# Substitutions in a minibinder against a cupin

The surface that the binder covered on its target, a cupin, was a floor of β-strands rimmed by loops and a short stretch of helix. Leucines and alanines gave the floor a nonpolar character, with arginines close by, while the loops presented prolines, histidines and aspartates.

Target sequence: MHGTIDVSQAAAEELEKARTSPHGRSARALLHDGHLRHTLLAILDGEVLGDHLKPPAATLHVLSGTFVVRSDGPDLRLDAGQLAVLPGPRHDVTADGDSTGILTTLAD

Starting binder, 79 residues: GIEEIVDATIEYFKKRGAKKKDGEIVVDGESYTLPEFMAEVDDIFDEIAEEKGYDPWDKKVKKLRNDFTYKYSMEVYNQ

Folding the sequences together gives this model.
Amino acid sequence: MHGTIDVSQAAAEELEKARTSPHGRSARALLHDGHLRHTLLAILDGEVLGDHLKPPAATLHVLSGTFVVRSDGPDLRLDAGQLAVLPGPRHDVTADGDSTGILTTLAD
Amino acid sequence: GIEEIVDATIEYFKKRGAKKKDGEIVVDGESYTLPEFMAEVDDIFDEIAEEKGYDPWDKKVKKLRNDFTYKYSMEVYNQ
């Protein structure tokens, strides 16, 4: 408990926040360690975390639901339990079903 | 028209010193990752919309917010 993150609890909380918002999205930084960032994402069915530049390093680990990642290349579909390096230089993330995941990035 | 929501949202973050620092965005001394900042912009936009008598669930308001949040967040991030 102390000094640790309950990821399942955080995902449930962020999903609830997304469900009560008009925009259907929620994100919360779980931890910062030097340049390392873990951000919890909750996105409702059909909602999009918009087209943006990929940070120098980024991965997405799906906790529940499904994320479809679109970029200049082929679409990347990630189901619960899957982890992938996010494509660049630009991408967006759409939820297929209410979805949660951890975005891991290096700030810089 | 509904663009007043955009102007007020920008003013909100300007007053609080929104700027890029160390690969993140700082607002009122708190650091946000880019996705976290985008969610905050969404929240403030919707709050301001309600204060001004607009419905954040209305299709036109939703479209304005979605177009605005990405564009504005990237402007701040690319300072």

All structures and binding effects described here were computed rather than observed.

The binder's second helix lay across the strands, with P35 and M38 against target leucines and E36 hydrogen-bonded to the backbone of target A29. Binder D42, D43, D46, P56 and W57 gathered around the target's S21–H23 loop, and Y70 and M74 of the third helix met its D51–L53 loop. Each design was made from, and compared with, the best one so far, called the template.

## W57F+R65L

W57F+R65L was predicted to reduce affinity. In the binder loop, F57 kept the tryptophan's contact with target P22 but lost S21. In the third helix, L65 still lay against target H23 and removed a positive charge near target R25. Any relief of repulsion apparently fell short of the pair's cost, which could not be assigned to either substitution, and the starting binder remained the template.

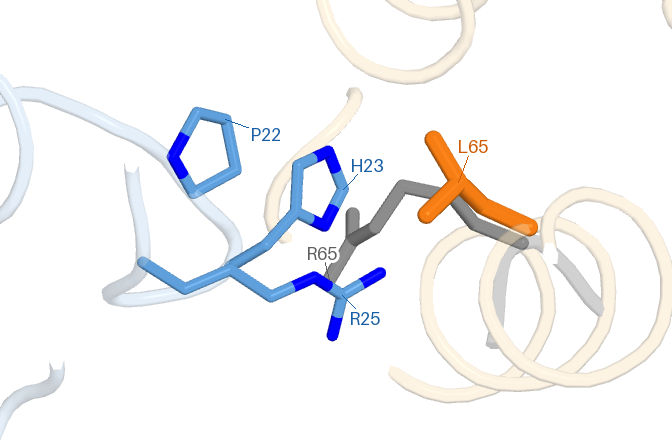
R65L beside target P22, H23 and R25, with the old side chain in gray, the new one in orange and target residues in blue. Each close-up shows one of several predicted models, with close polar atoms joined by dashes; some don't hold up in repeat predictions, and the text doesn't count them.

## E36D

Against the target, the E36D variant was predicted to perform worse than the template. From the second helix, the glutamate had rested against target R28 and A29 and hydrogen-bonded to the A29 backbone. Aspartate, one methylene shorter, only grazed this strand and lost the bond, suggesting that charge could not make up for reach. Binder Y70 also lost its bond to the target D51 backbone. E36 was kept.

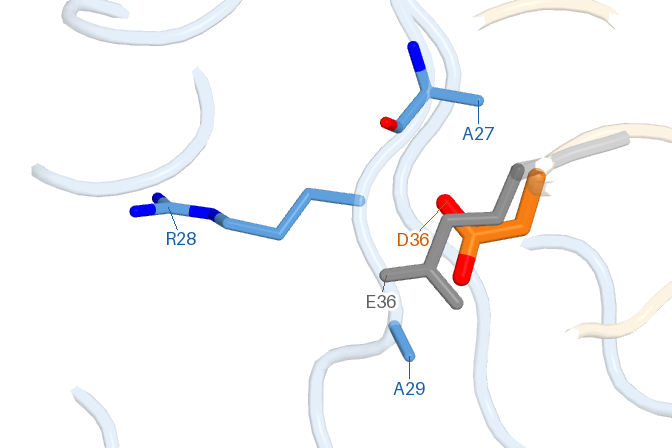
E36D with target A27, R28 and A29.

## D46E+W57N+R65K

For this binder, D46E+W57N+R65K was expected to hinder binding severely, and it was dropped. D46 in the second helix and W57 in the loop had both touched target P22, while R65 lay against target H23. The binder could no longer be placed reliably, so its new contacts were unknown. Disturbing three neighbours of one target loop may have been too much.

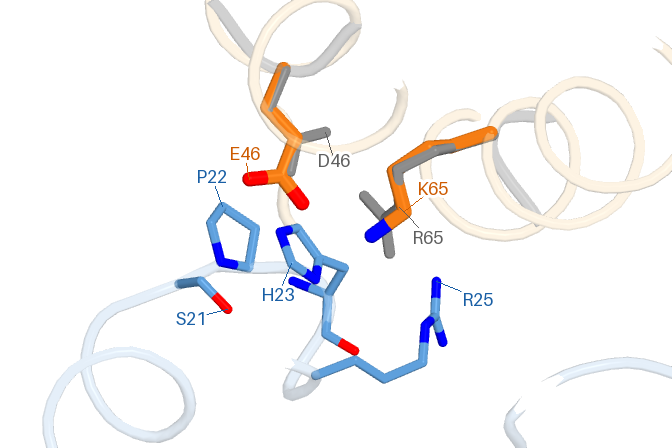
D46E and R65K laid onto the template's pose, near target S21, P22, H23 and R25.

## W57N+Y70F

The W57N+Y70F variant gave a large predicted loss of affinity, leaving the template unchanged. Asparagine removed the ring that had covered target S21 and P22. Phenylalanine lacked the hydroxyl of Y70, which had hydrogen-bonded to target R90 and the D51 backbone. No trustworthy complex emerged, and the two effects could not be separated.

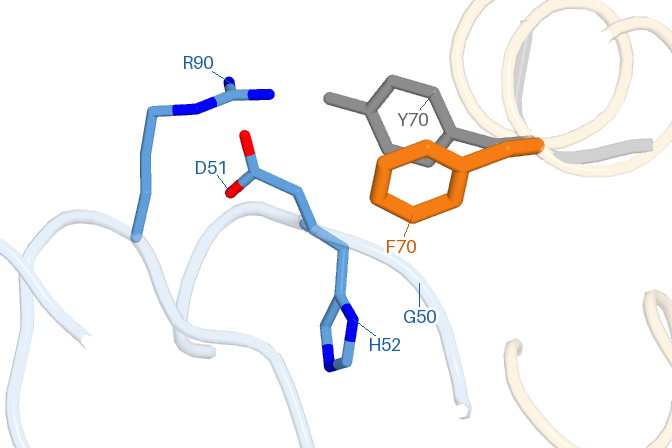
Y70F laid onto the template's pose, near target G50, D51, H52 and R90.

## P56Y

For binding to the target, P56Y was computed to be very harmful. Binder P56 had sat in a loop against target P22, and the variant had no dependable placement. Proline restricts the backbone, so a bulky tyrosine may have changed the loop's shape as well as its fit. The proline stayed.

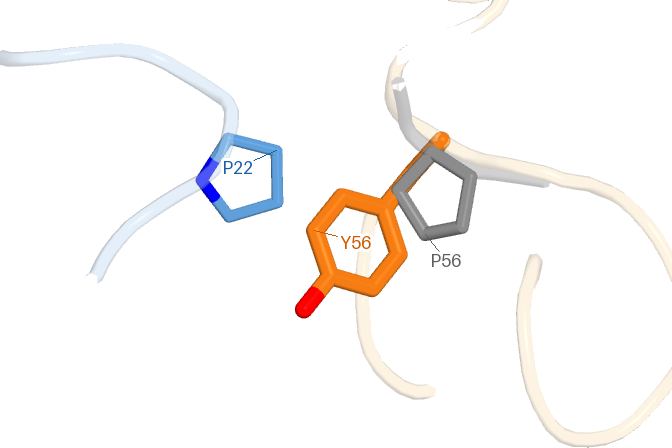
Binder P56Y laid onto the template's pose, beside target P22.

## T33Q+D42S+Y70S

Binding was modelled for T33Q+D42S+Y70S, which helped it. Q33, in the loop before the second helix, stayed against target R37 but lost the threonine's hydrogen bond to target T39. S42 exchanged a salt bridge with target R25 for a hydrogen bond, and S70 gave up the tyrosine's bonds, only brushing target G50 and D51.

Meanwhile binder L34, P35 and M38 gained contacts with target H52, L49 and G50, respectively. The smaller side chains may have let the second helix settle closer, although no single substitution could be credited. This design became the template.

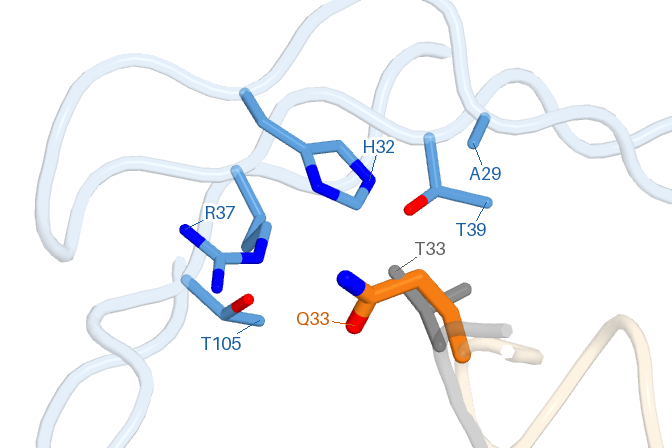
T33Q among target A29, H32, R37, T39 and T105.

## G23L+M74R+N78Y

G23L+M74R+N78Y was predicted to reduce affinity sharply and was not kept. In a binder loop, L23 reached target P56 and D108, where glycine had hardly made contact. In the third helix, R74 formed a salt bridge with target D51, and Y78 hydrogen-bonded to the target L53 backbone.

However, R74 gave up the methionine's contacts with target H52 and L53 and brought its charge near target R90. Salt bridges from binder K20 to target D108 and binder K62 to target E47 also disappeared. These costs may have outweighed the new contacts.

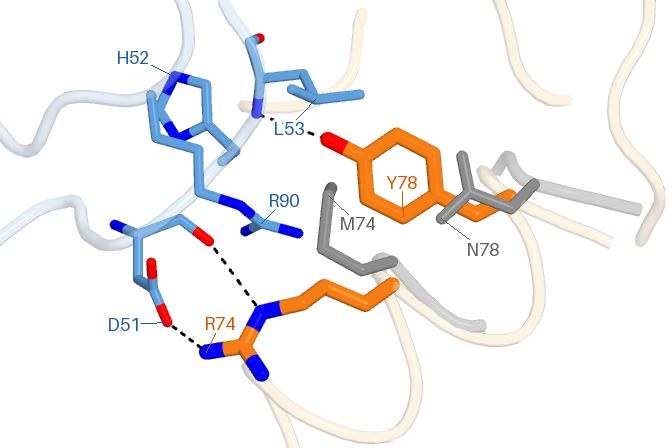
M74R and N78Y with target D51, H52, L53 and R90.

## W57K

Against the target, the W57K variant was predicted to perform about on par with the template. Lysine lay against target P22 as tryptophan had, presumably through its methylene chain, and binder P35 picked up target T39. An aromatic ring thus seemed dispensable here, but with no clear gain the template kept W57.

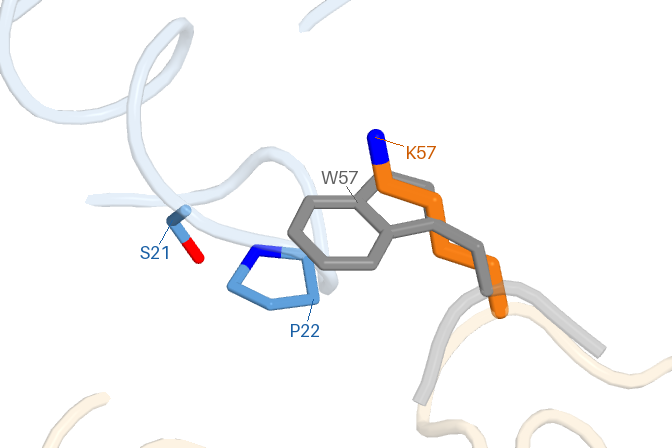
W57K beside target S21 and P22.

## S42Q

For this binder, S42Q was expected to hinder binding greatly. Serine had fitted against target H23 while hydrogen-bonding to R25, and the glutamine variant could not be positioned with certainty. Since both aspartate and serine had been accommodated, glutamine was probably too long for this spot. S42 was retained.

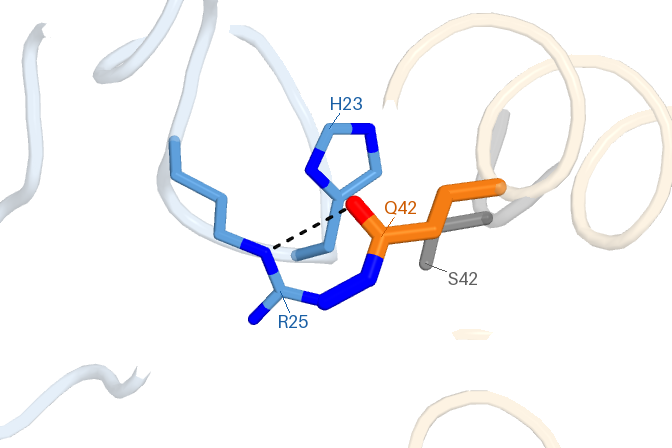
S42Q with target H23 and R25.

## Q33K+P35M+K62I

The Q33K+P35M+K62I variant showed a steep loss of predicted affinity and was set aside. With no reliable complex, only the old contacts offered clues. K33 would have put a positive charge beside target R37, M35 replaced a compact ring seated on target L41 and L49, and I62 removed the third helix's salt bridge to target E47. Any of these could have contributed.

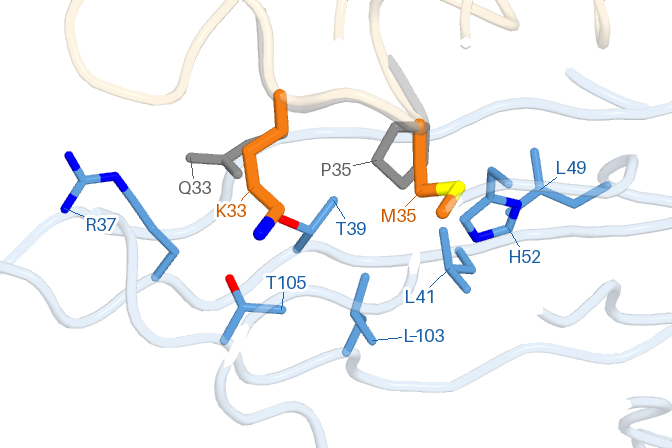
Q33K and P35M laid onto the template's pose, near target R37, T39, L41, L49 and L103.

## E36F

For binding to the target, E36F was computed to be highly damaging, so the glutamate stayed. It had lain along target A27, R28 and A29, accepting a backbone hydrogen bond that a phenyl ring could not. The variant's position was unresolved, but the result agreed with E36D in suggesting that this bond mattered.

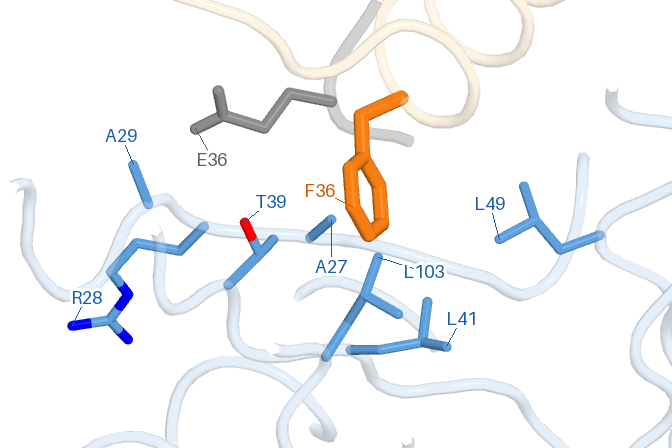
E36F among target A27, R28, A29, T39 and nearby leucines.

## E36W+D43Q+P56W

Binding was modelled for E36W+D43Q+P56W, which hurt it badly. Tryptophans replaced the glutamate bonded to target A29 and the proline against target P22, while D43Q altered a second-helix residue hydrogen-bonded to target H23. No credible arrangement was found, and the template stood. Aromatics at binder positions 36 and 56 had each fared poorly alone, so little could be learned about D43Q.

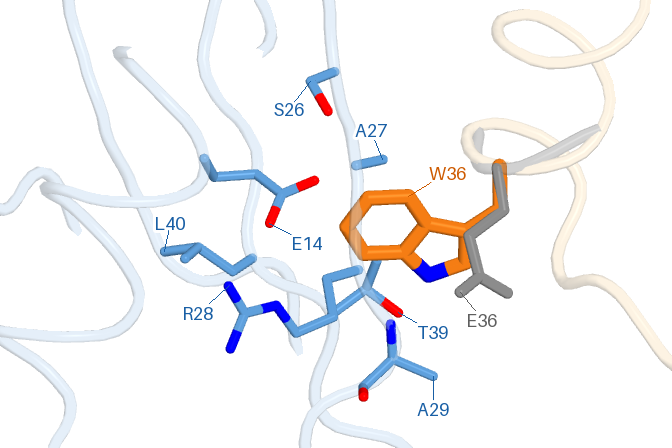
E36W laid onto the template's pose, with target residues including A27, R28, A29 and T39.

## G23Y+Q33S

G23Y+Q33S was predicted to enhance affinity. Where glycine had only skimmed target D108, Y23 lay against target P56, A107 and D108 and made a backbone-to-backbone hydrogen bond with A107. S33 left target R37 and restored the bond to T39 that threonine had once made, while binder E24 regained close contact with R37.

These gains apparently outweighed the loss of binder K20's salt bridge to target D108 and the approach of binder D22 to that same acid. Both substitutions entered the template, their separate contributions unknown.

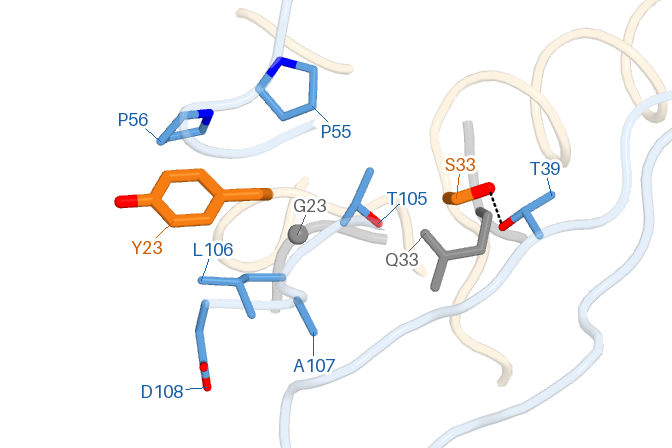
G23Y and Q33S with target residues including T39, P56, A107 and D108.

## Y23E+R65K+S70F

Against the target, the Y23E+R65K+S70F variant was predicted to perform far worse than the template. E23 replaced the aromatic ring with an acid near target D108, K65 shortened a side chain touching target H23, and F70 added bulk where serine by then hydrogen-bonded to the target D51 backbone. Repulsion and crowding were plausible causes, but the complex was too uncertain to tell. None of the three was kept.

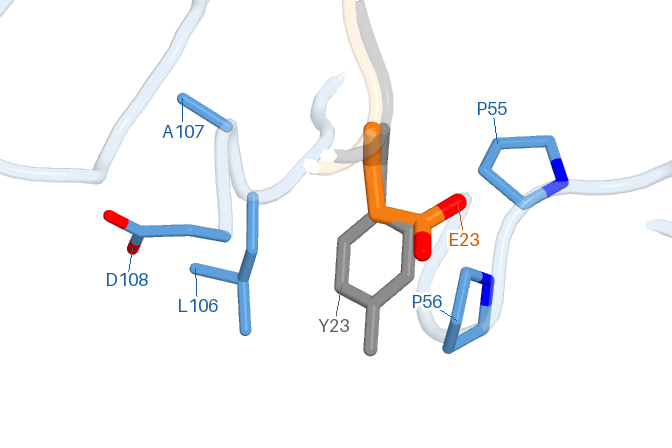
Y23E laid onto the template's pose, near target P55, P56, L106, A107 and D108.

## D22E+M38F

For this binder, D22E+M38F was expected to hinder binding markedly, and it was discarded. In the loop, E22 remained beside the like charge of target D108, and in the second helix F38 touched target L49, G50 and H52 just as methionine had. Binder E36 lost contact with target T39, while binder Y23 gained target P55 and binder M74 gained target D51. These small shifts did not explain so large a loss.

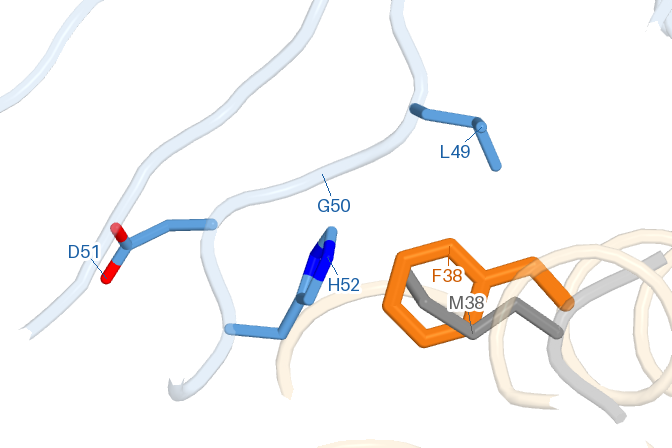
M38F with target L49, G50, D51 and H52.

## W57F

The W57F variant led to a large predicted loss of affinity, so W57 remained. Tryptophan had covered target S21 and P22, and with phenylalanine the binder found no well-defined position. Loss of the indole alone was an inadequate explanation, because lysine had been tolerated in an earlier template. Lysine's flexibility or the different background may have mattered.

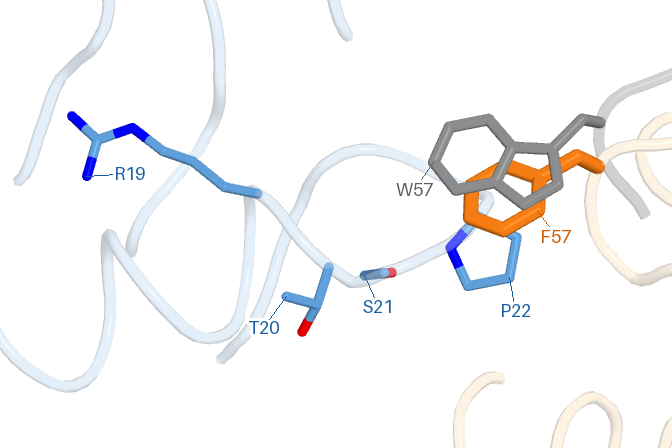
W57F beside target R19, T20, S21 and P22.

## Y23W

For binding to the target, Y23W was computed to be beneficial, and it was carried forward. W23 kept the tyrosine's contacts with target P56, A107 and D108, including the backbone hydrogen bond to A107. Elsewhere, binder E36 gained a salt bridge with target R37. The broader ring may have covered the proline and alanine more fully, and the new bridge may also have contributed.

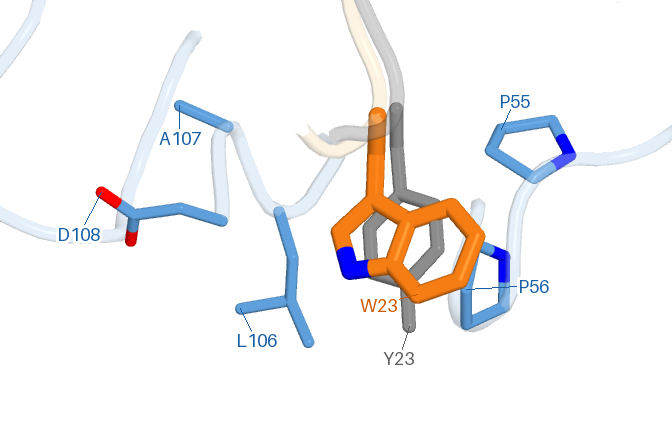
Y23W with target P55, P56, L106, A107 and D108.

## G23W+T33S+D42S+Y70S and what the target wanted

The best design overall differed from the start by G23W+T33S+D42S+Y70S. It was predicted to bind far better than the starting binder, and its interface was modelled with confidence.

Final sequence: GIEEIVDATIEYFKKRGAKKKDWEIVVDGESYSLPEFMAEVSDIFDEIAEEKGYDPWDKKVKKLRNDFTSKYSMEVYNQ

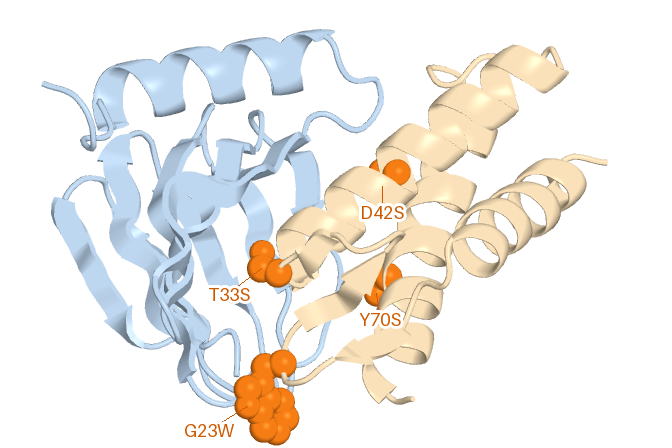
The whole final complex, with the target in pale blue, the binder in pale orange and side chains that differ from the start as orange spheres.

The predictions favored a second helix seated closely on the target, with binder L34, P35 and M38 against target H52, L49 and L103. Binder position 36 was best as glutamate, long enough to reach the target A29 backbone and R37. At the edge, position 23 favored a large aromatic, tryptophan above tyrosine, against target P56 and A107. Serines at binder positions 33, 42 and 70 supplied hydrogen bonds to target T39, R25 and the D51 backbone, although each arrived alongside other substitutions.

Around target P22 and H23, the predictions favored keeping binder P56 and W57, with lysine a tolerated alternative at 57 in one template. Binder D43, D46 and R65 also lined that loop, K62 paired with target E47, and M74 lay against target H52, but none of these was varied alone.

The clearest things to avoid were aspartate or an aromatic at binder position 36, glutamine at 42, an aromatic at 56 and phenylalanine at 57. Designs that introduced like charges near target R37, R90 or D108 through Q33K, M74R or Y23E were also predicted to bind much more weakly, though that evidence came only from combined substitutions.